# Fitting a minibinder to a Mut7-C RNase domain protein

A surface that mixes charged side chains, nonpolar patches and exposed backbone poses a difficult chemical problem. A binder must cover the nonpolar groups while replacing the hydrogen bonds that polar groups lose when water is displaced. The Mut7-C RNase domain-containing protein from Desulfovibrionaceae presented such a surface to a 74-residue minibinder.

Target sequence, possibly one domain of the protein: MRIGEQEVDFSYLPGQDDTMDLWPASVPVDVTRETRLRSALARAGRFLVDENVAGLVPLLRGLGLDTVYDRTWSDAHIAETAFREARVLLSRDRALLKRSCVQHGRLVRSQQPDEQLVEVLALYPRPGDAIPFTRCLRCNCLLQPVAKERIRHRLEPRTKRYYDRFSICPECDRLFWPGSHQRSMWERYVSLGVADAREIPDRLD

Starting binder: MKIRFFNGKEVEVPGLSLKDVEEIDIIILDYNPDTNKVVFVLKGLTKDGPKHYYAEVDLDSDEQPEVKEEPIKL

Co-folded model of the target and the binder:
């Protein structure tokens, strides 16, 4: 039996006859409730991404979602960090996801990043305060506005001529502006159905 | 104990009973509605410590899936 066209999660209830009942939950599902075995998710839209799904990192960060990724971390450190920071751990590695401190883990089925993004956001919808293009794609930090005159010497001629709003990553010093790259990412999000074309960010309009 | 899914499928977890757990939780790692397959980790806190089980279940199958008790790994 199929349950609609969207990814779903399950609710459960321990019964009296040594049975625990599971059923598909209507969205939203209260899988975030704290128990002795599971910490609460304190904030929606916070992820930790394993190397085998690293293509998700720029896609999630581009939507304004707080996404931790470090390819140098051991599985133990990944699992511990996801637990400590109350993040949803995204991976294709079953051994990682089975670790005892993993409490909000998802096995990502798809191998292609676009399909992975659709799969993940069907379960964990983007919160309203996750604003596209507000996070550094490399560093995950929030971008800061920067006056054009302070970085004018760093701009290619066409960028200098046509754009006036710039942001900078305080960690890696990269510049971001509403150019063809961000417009292409927005069009990608809209075509995947993870963003509404009518809600185009002001910086791109 | 048994896990009973919405379609009536029952999965036996013979090493754990609800009467013996102080707390129980299940983590659905994946559910694929196209294939009707579930991957889960069942976590029980017993008097003798935590017990964790892993299974991959075909909800359309009548067969009992392999339910593996997993070593506790931090």
């Amino acid at each position: 039996m199929r349950i609609g066209e969207q990814e779903v999660d399950f609710s459960y209830l321990p019964g009296q006859d040594d049975t625990m009942d599971l059923w598909p939950a209507s969205v939203p599902v209260d899988v975030t409730r704290e128990t002795r075995l599971r910490s609460a998710l304190a904030r929606a839209g916070r992820f930790l991404v394993d190397e085998n799904v690293a293509g998700l990192v720029p896609l999630l960060r581009g939507l304004g979602l707080d996404t931790v990724y470090d390819r140098t971390w051991s599985d133990a450190h990944i699992a511990e960090t996801a637990f400590r920071e109350a993040r949803v751990l995204l991976s294709r590695d079953r051994a990682l996801l089975k670790r005892s401190c993993v409490q909000h883990g998802r096995l990502v089925r798809s191998q292609q990043p676009d399909e992975q993004l659709v799969e993940v956001l069907a379960l964990y919808p983007r919160p309203g305060d996750a604003i596209p293009f507000t996070r550094c794609l490399r560093c995950n930090c929030l971008l800061q506005p920067v006056a054009k005159e302070r970085i004018r010497h760093r701009l290619e001629p066409r960028t200098k001529r046509y754009y006036d709003r710039f942001s900078i990553c305080p960690e890696c010093d990269r510049l971001f502006w509403p150019g063809s790259h961000q417009r292409s990412m927005w069009e990608r999000y809209v075509s995947l159905g993870v963003a509404d074309a009518r809600e185009i960010p002001d910086r791109l309009d | 104990m048994k896990i009973r899914f919405f379609n009536g499928k029952e999965v036996e977890v013979p090493g754990l009973s609800l009467k013996d757990v102080e707390e129980i939780d299940i983590i659905i790692l994946d559910y694929n509605p196209d294939t009707n397959k579930v991957v889960f980790v069942l976590k029980g806190l017993t008097k003798d410590g935590p017990k964790h089980y892993y299974a991959e279940v075909d909800l359309d199958s009548d067969e009992q899936p392999e339910v593996k008790e997993e070593p506790i790994k931090l």

All structures, and all judgments of whether a swap strengthened, weakened or preserved binding, came from computation rather than measurement. Each design was made from, and compared with, the best one so far, called the reference.

## Around the target's R36 and K98

The first design carried E23T, in the binder's third strand. E23 had rested against target residues T35, R36 and L37, forming a salt bridge with R36 and a hydrogen bond to its backbone. Predicted affinity fell. The binder could not be placed reliably, so the new contacts were unknown, but threonine probably lacked both the reach and the charge to engage this loop as glutamate had.

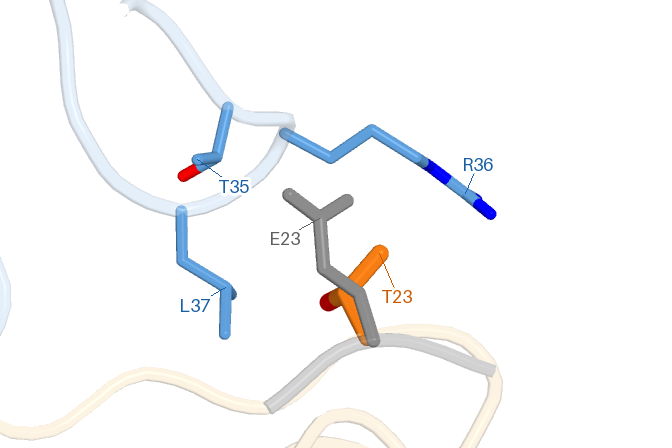
E23T is overlaid on the reference pose, with the old side chain in gray, the new one in orange and target residues T35, R36 and L37 in blue. Here and below, any dashes link polar atoms that lie close in one sampled model; the text follows the consensus of the predictions, so the two can differ.

D25Y/D30V/N32D altered the same strand. Binder D25 had hydrogen-bonded to target Y12, touched L37 and paired with R38. Binder D30 had contacted target L107 and formed a salt bridge with R109, which binder N32 also touched. The modelled interface deteriorated sharply, and no dependable arrangement emerged. Removing acidic partners of the target's arginines was a plausible cause, although the swaps could not be judged separately.

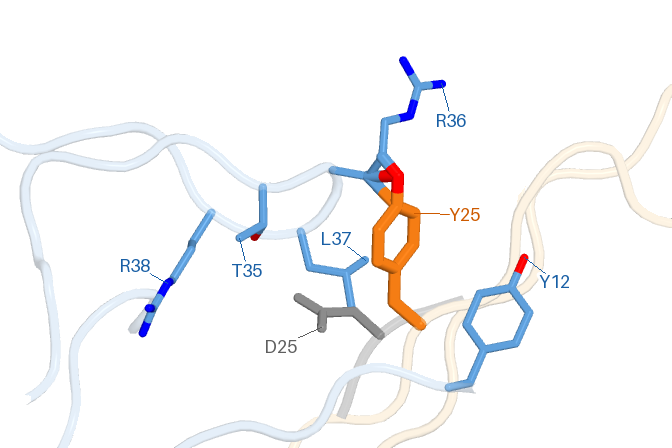
D25Y is shown with target residues Y12, L37 and R38.

H52Q replaced a histidine in the binder's fifth strand that had leaned on target S100. Predicted affinity rose, and this design became the reference. Q52 hydrogen-bonded to the backbone of target K98. Elsewhere, binder L42 gained contact with target M20, while binder L18 lost contact with target P14. The flexible amide of glutamine may have reached a backbone group that the histidine ring could not.

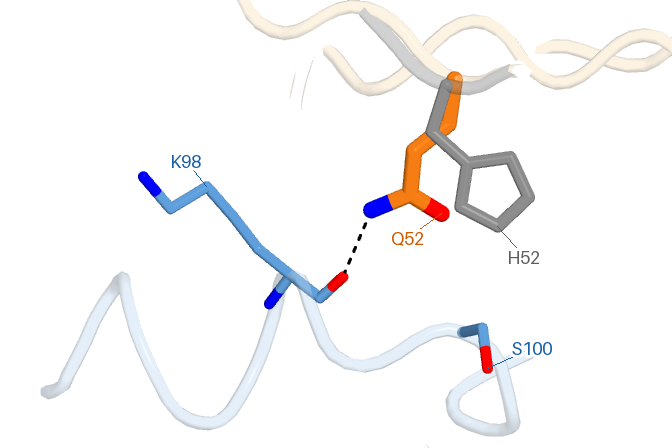
H52Q is shown beside target K98 and S100.

In the fourth strand, L45F exchanged a leucine that had nestled against target R36 and L37. This design was expected to be a weaker binder. F45 found no stable contact, and binder E22 lost its salt bridge to target R36, while binder E23 lost its packing and hydrogen bond there. The larger, rigid ring seemed to fit poorly and to unsettle nearby polar contacts.

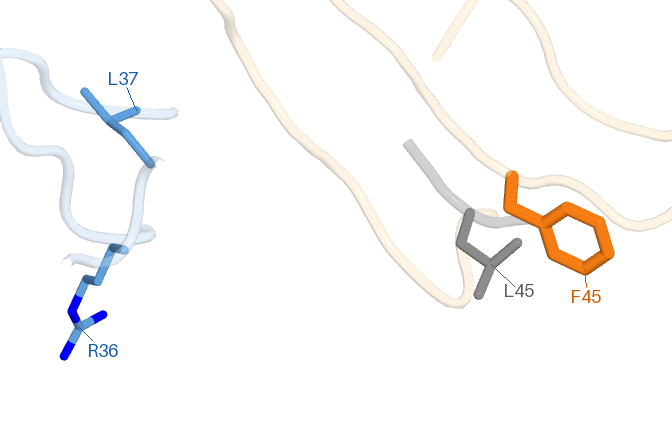
L45F is shown with target R36 and L37.

## The binder's third strand and its surroundings

P33N changed the loop after the third strand, where proline had touched target Q6. Predicted affinity decreased. N33 only grazed target R2, I3, G4 and Q6. Binder E23 gained packing against target T35, and binder D25 lost packing against target Y12. Proline restricts the backbone and may have steadied the loop in this particular reference, but the contacts offered no firm explanation.

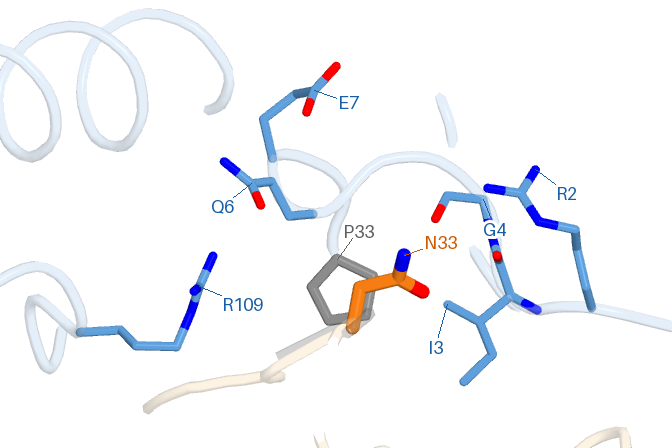
P33N is shown near target R2, I3, G4 and Q6.

The next design combined I28D/D30K/K73E. Binder I28 had lain against target F10, with a backbone hydrogen bond to R106, and binder D30 had paired with target R109. Binder K73 had lain along target R99 and bonded to the backbone of S100. Predicted affinity fell steeply, with no trustworthy model of the complex. A charge beside a phenylalanine and a lysine facing an arginine could each have been costly, but the contribution of each swap remained unresolved.

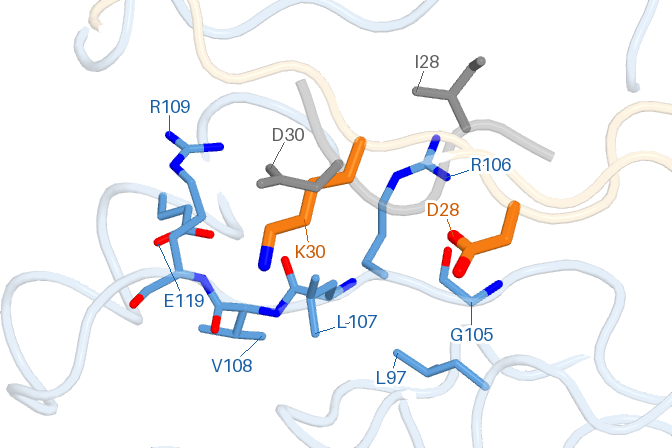
I28D and D30K are overlaid on the reference pose near target R106, L107, R109 and E119.

L29V shortened a binder residue that had fitted against target L97 and G105 while its backbone paired with that of L107. The design was expected to be a much weaker binder, and its position on the target was uncertain. Valine is also nonpolar and generally suits strands, so the likely problem was shape: it branches closer to the backbone and reaches less far than leucine.

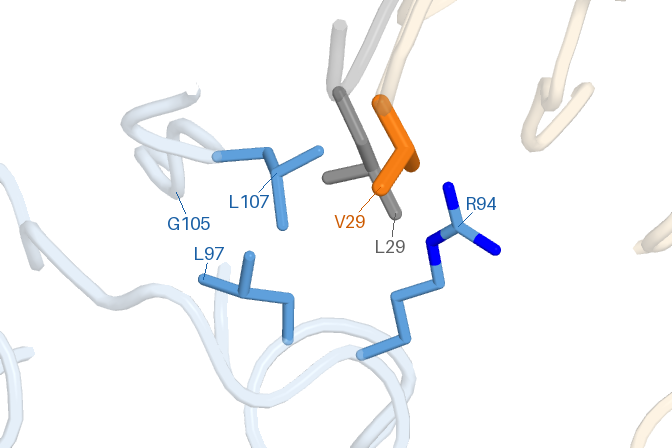
L29V is shown among target L97, G105 and L107.

K43Y replaced a fourth-strand lysine that had hydrogen-bonded to the backbone of target S100 and V102. The modelled interface deteriorated greatly, leaving no reliable view of the tyrosine. Lysine ends in a small ammonium group that can donate to several carbonyl oxygens at once, an arrangement that a bulky phenol probably could not reproduce.

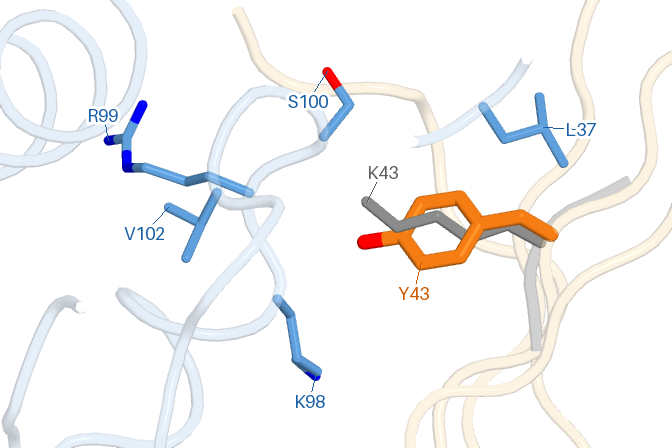
K43Y is shown beside target K98, R99, S100 and V102.

L18K/D30N/Q52T spanned separate patches. Binder L18 had touched target D18 and T19, binder D30 had supplied the charge opposite target R109, and binder Q52 had reached the backbone of target K98. Predicted affinity decreased markedly, and no convincing pose was found. The added charge at binder position 18, the neutralized acid at 30 and the shorter side chain at 52 were all possible causes.

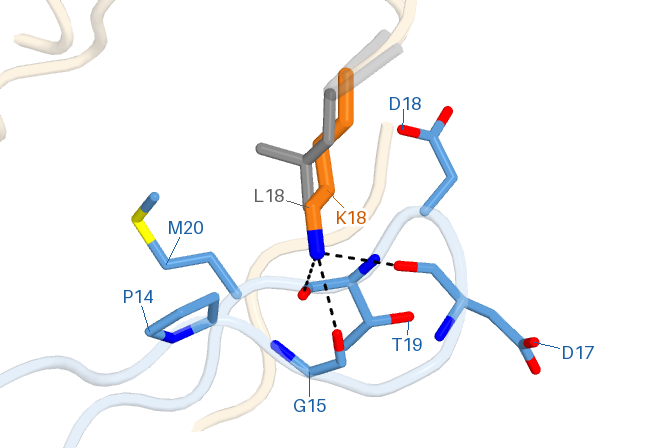
L18K is shown with target P14, D18 and T19.

N32E placed an acid at the end of the third strand, where asparagine had rested on target R109. Predicted affinity fell substantially. The complex was too uncertain to show why. An acid near arginine looks attractive, but binder D30 already paired with that arginine and lay close to target E119, so another negative charge may have crowded the site.

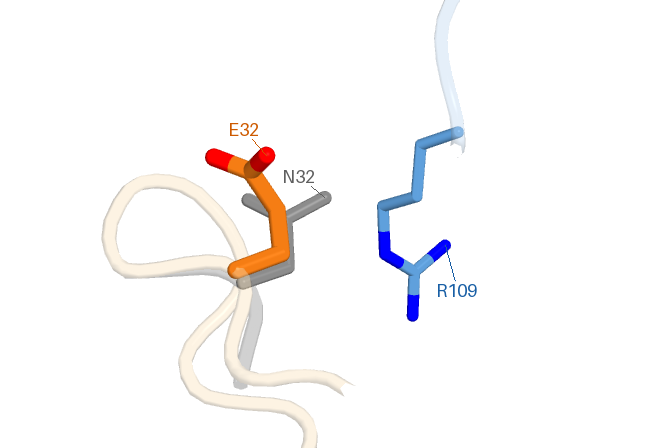
N32E is shown next to target R109.

## The target loop from R99 to Q103

I27Q exchanged a third-strand isoleucine that had contacted target Q103. The modelled interface improved, and I27Q joined H52Q in the reference. Q27 kept the packing and added hydrogen bonds to the backbone of target V102 and Q103. Binder L18 also regained target P14, and binder D34 formed a salt bridge with target R2. Glutamine probably suited this loop because it could satisfy backbone groups that a hydrocarbon could only cover.

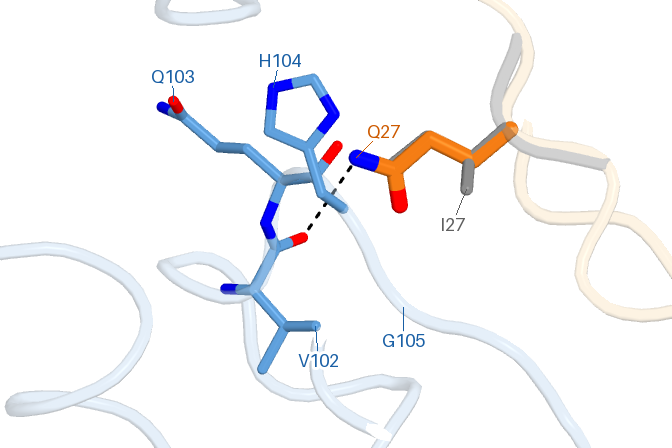
I27Q is shown with target V102, Q103, H104 and G105.

K73E was then made alone. The binder's lysine had lain against target R99 despite their like charges, with its backbone bonded to target S100. The design was expected to be a far weaker binder. Yet E73 formed a salt bridge with R99 and kept the bonds to S100, while binder M1 lost a backbone hydrogen bond to target D18. These contacts did not explain so large a loss, and showed that a new charge pair need not improve a prediction.

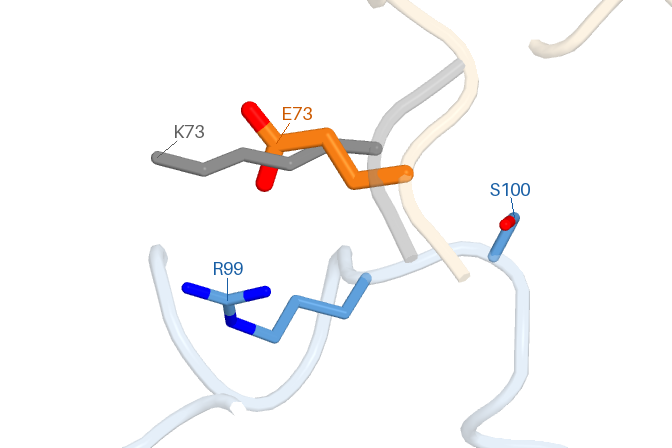
K73E is shown beside target R99 and S100.

I72V trimmed the adjacent binder residue, which had only brushed target S100. Predicted affinity decreased sharply. Valine brushed S100 in the same way, and binder E56 gained packing against target R94. Again the contacts did not account for the result, although the missing carbon might have mattered to how the binder's tail was held.

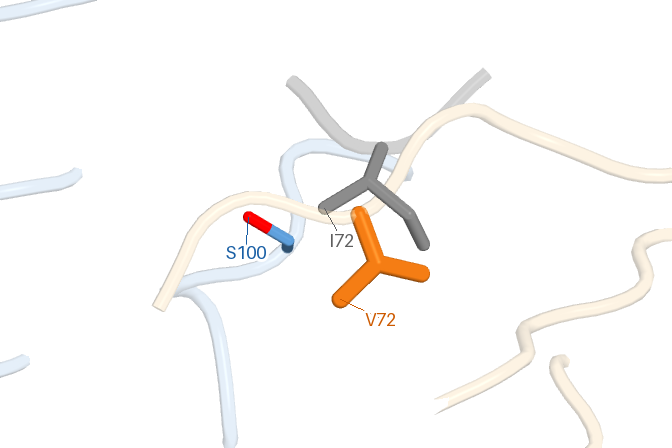
I72V is shown near target S100.

## The rim and the paired strands

P33N/V39I/P50L changed residues at the margin of the interface. In this reference, binder P33 had skimmed target M1, R2, E7 and R109, binder V39 had scarcely reached target L107, and binder P50 had made no lasting contact. Predicted affinity increased, and all three swaps entered the reference. The new contacts were faint: N33 with target E7, I39 with target R94 and L107, and L50 with target L37 and S100. Binder D34 lost its salt bridge to target R2. Better support for the binder's strands was one possible reason, but this design alone could not assign credit.

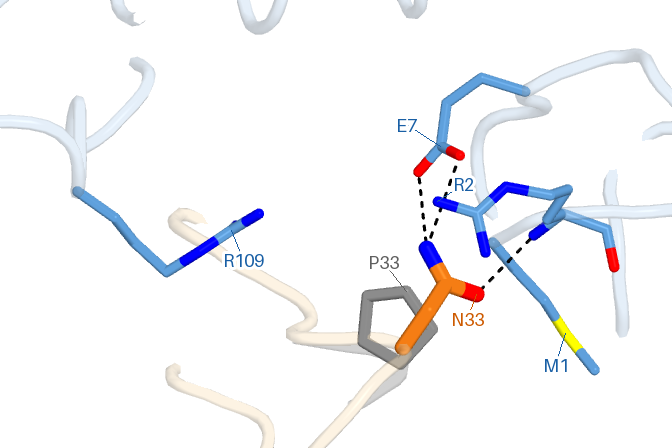
P33N is shown with target M1, R2, E7 and R109.

N33P restored proline where asparagine had lightly touched target E7. Predicted affinity was essentially unchanged, and the reference kept N33. Proline made glancing contact with target R2, E7 and R109, and binder D30 lost its packing against target L107. The preceding gain therefore probably came from V39I, P50L or both, and the earlier cost of P33N appeared to depend on the surrounding sequence.

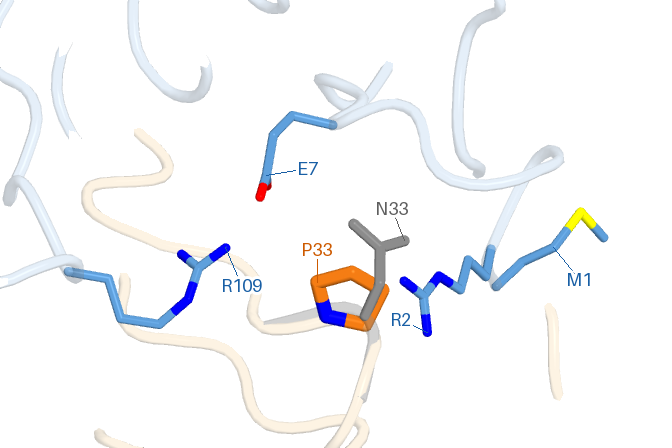
N33P is shown with target M1, R2, E7 and R109.

E22D/L29Y/N32Y ran along the third strand. Binder E22 had paired with target R36, binder L29 had touched target L97 and bonded to the backbone of L107, and binder N32 had leaned on target R109. The modelled interface deteriorated severely, with no credible placement of the binder. The shorter acid may have fallen short of its partner, or either tyrosine may have been too bulky. The result agreed with the earlier sensitivity of binder positions 29 and 32 without isolating either.

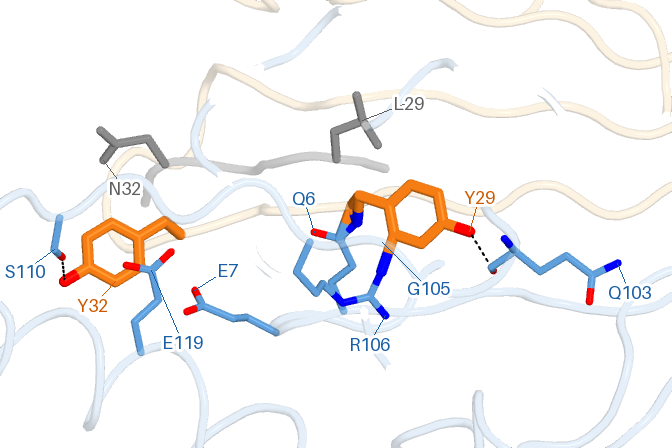
L29Y and N32Y are shown amid target Q6, E7, Q103, G105, R106, S110 and E119.

I3M altered the binder's first strand, where isoleucine had lain against target L22. Predicted affinity held about level, so the reference retained I3. Methionine touched the same leucine, while binder I26 gained a backbone hydrogen bond to target Y12 and binder Y54 gained packing against target R94. Either nonpolar side chain apparently covered this patch adequately.

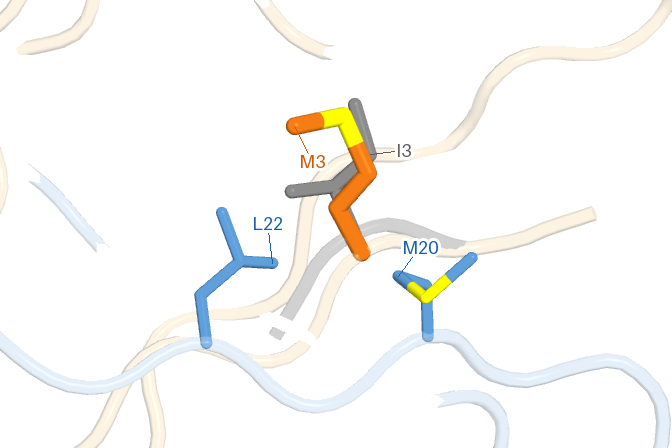
I3M is shown beside target M20 and L22.

## The whole interface

The best design carried I27Q/P33N/V39I/P50L/H52Q. It was expected to be a much stronger binder than the starting design, and its interface was modelled with confidence.

Final binder: MKIRFFNGKEVEVPGLSLKDVEEIDIQILDYNNDTNKVIFVLKGLTKDGLKQYYAEVDLDSDEQPEVKEEPIKL

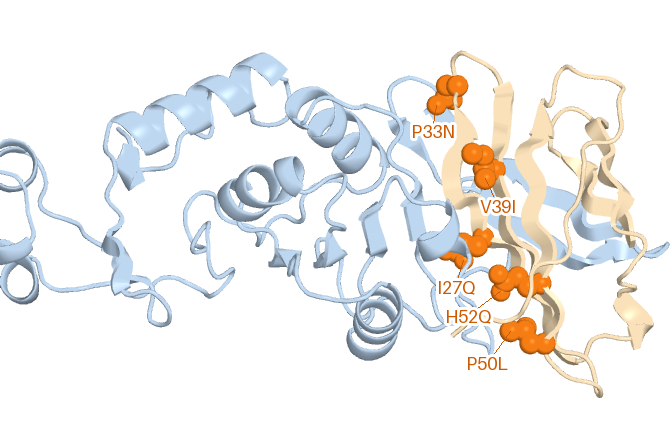
The final complex is shown with the target in pale blue, the binder in pale orange and the side chains that differ from the start as orange spheres.

The predictions favored a binder that paired its backbone with the target's: K2, R4 and F6 along target D18, M20 and L22, L29 with target L107, and K73 with target S100. Nonpolar side chains accompanied these bonds. Binder position 3 accepted isoleucine or methionine, whereas leucine was preferred at 29, against target L97, and at 45, against target R36 and L37. I39 and L50 were favored together at the rim.

Binder acids faced the target's arginines, with E22 and E23 at R36, D25 at R38, D30 at R109 and E56 at R94, although only E23 was tested alone. Along the target stretch from K98 to Q103, the predictions favored long, flexible hydrogen-bond donors: lysine at binder position 43 and glutamine at 27 and 52. Q27 retained only its packing in the final model, so its hydrogen bonds were the least certain of these.

The predictions argued against shortening binder E23, L29 or I72, placing aromatic rings at 43 or 45, and introducing glutamate at 32 or 73 merely because a target arginine lay nearby. They favored keeping the existing charge pairs and close nonpolar fits while offering polar partners to the target's exposed backbone.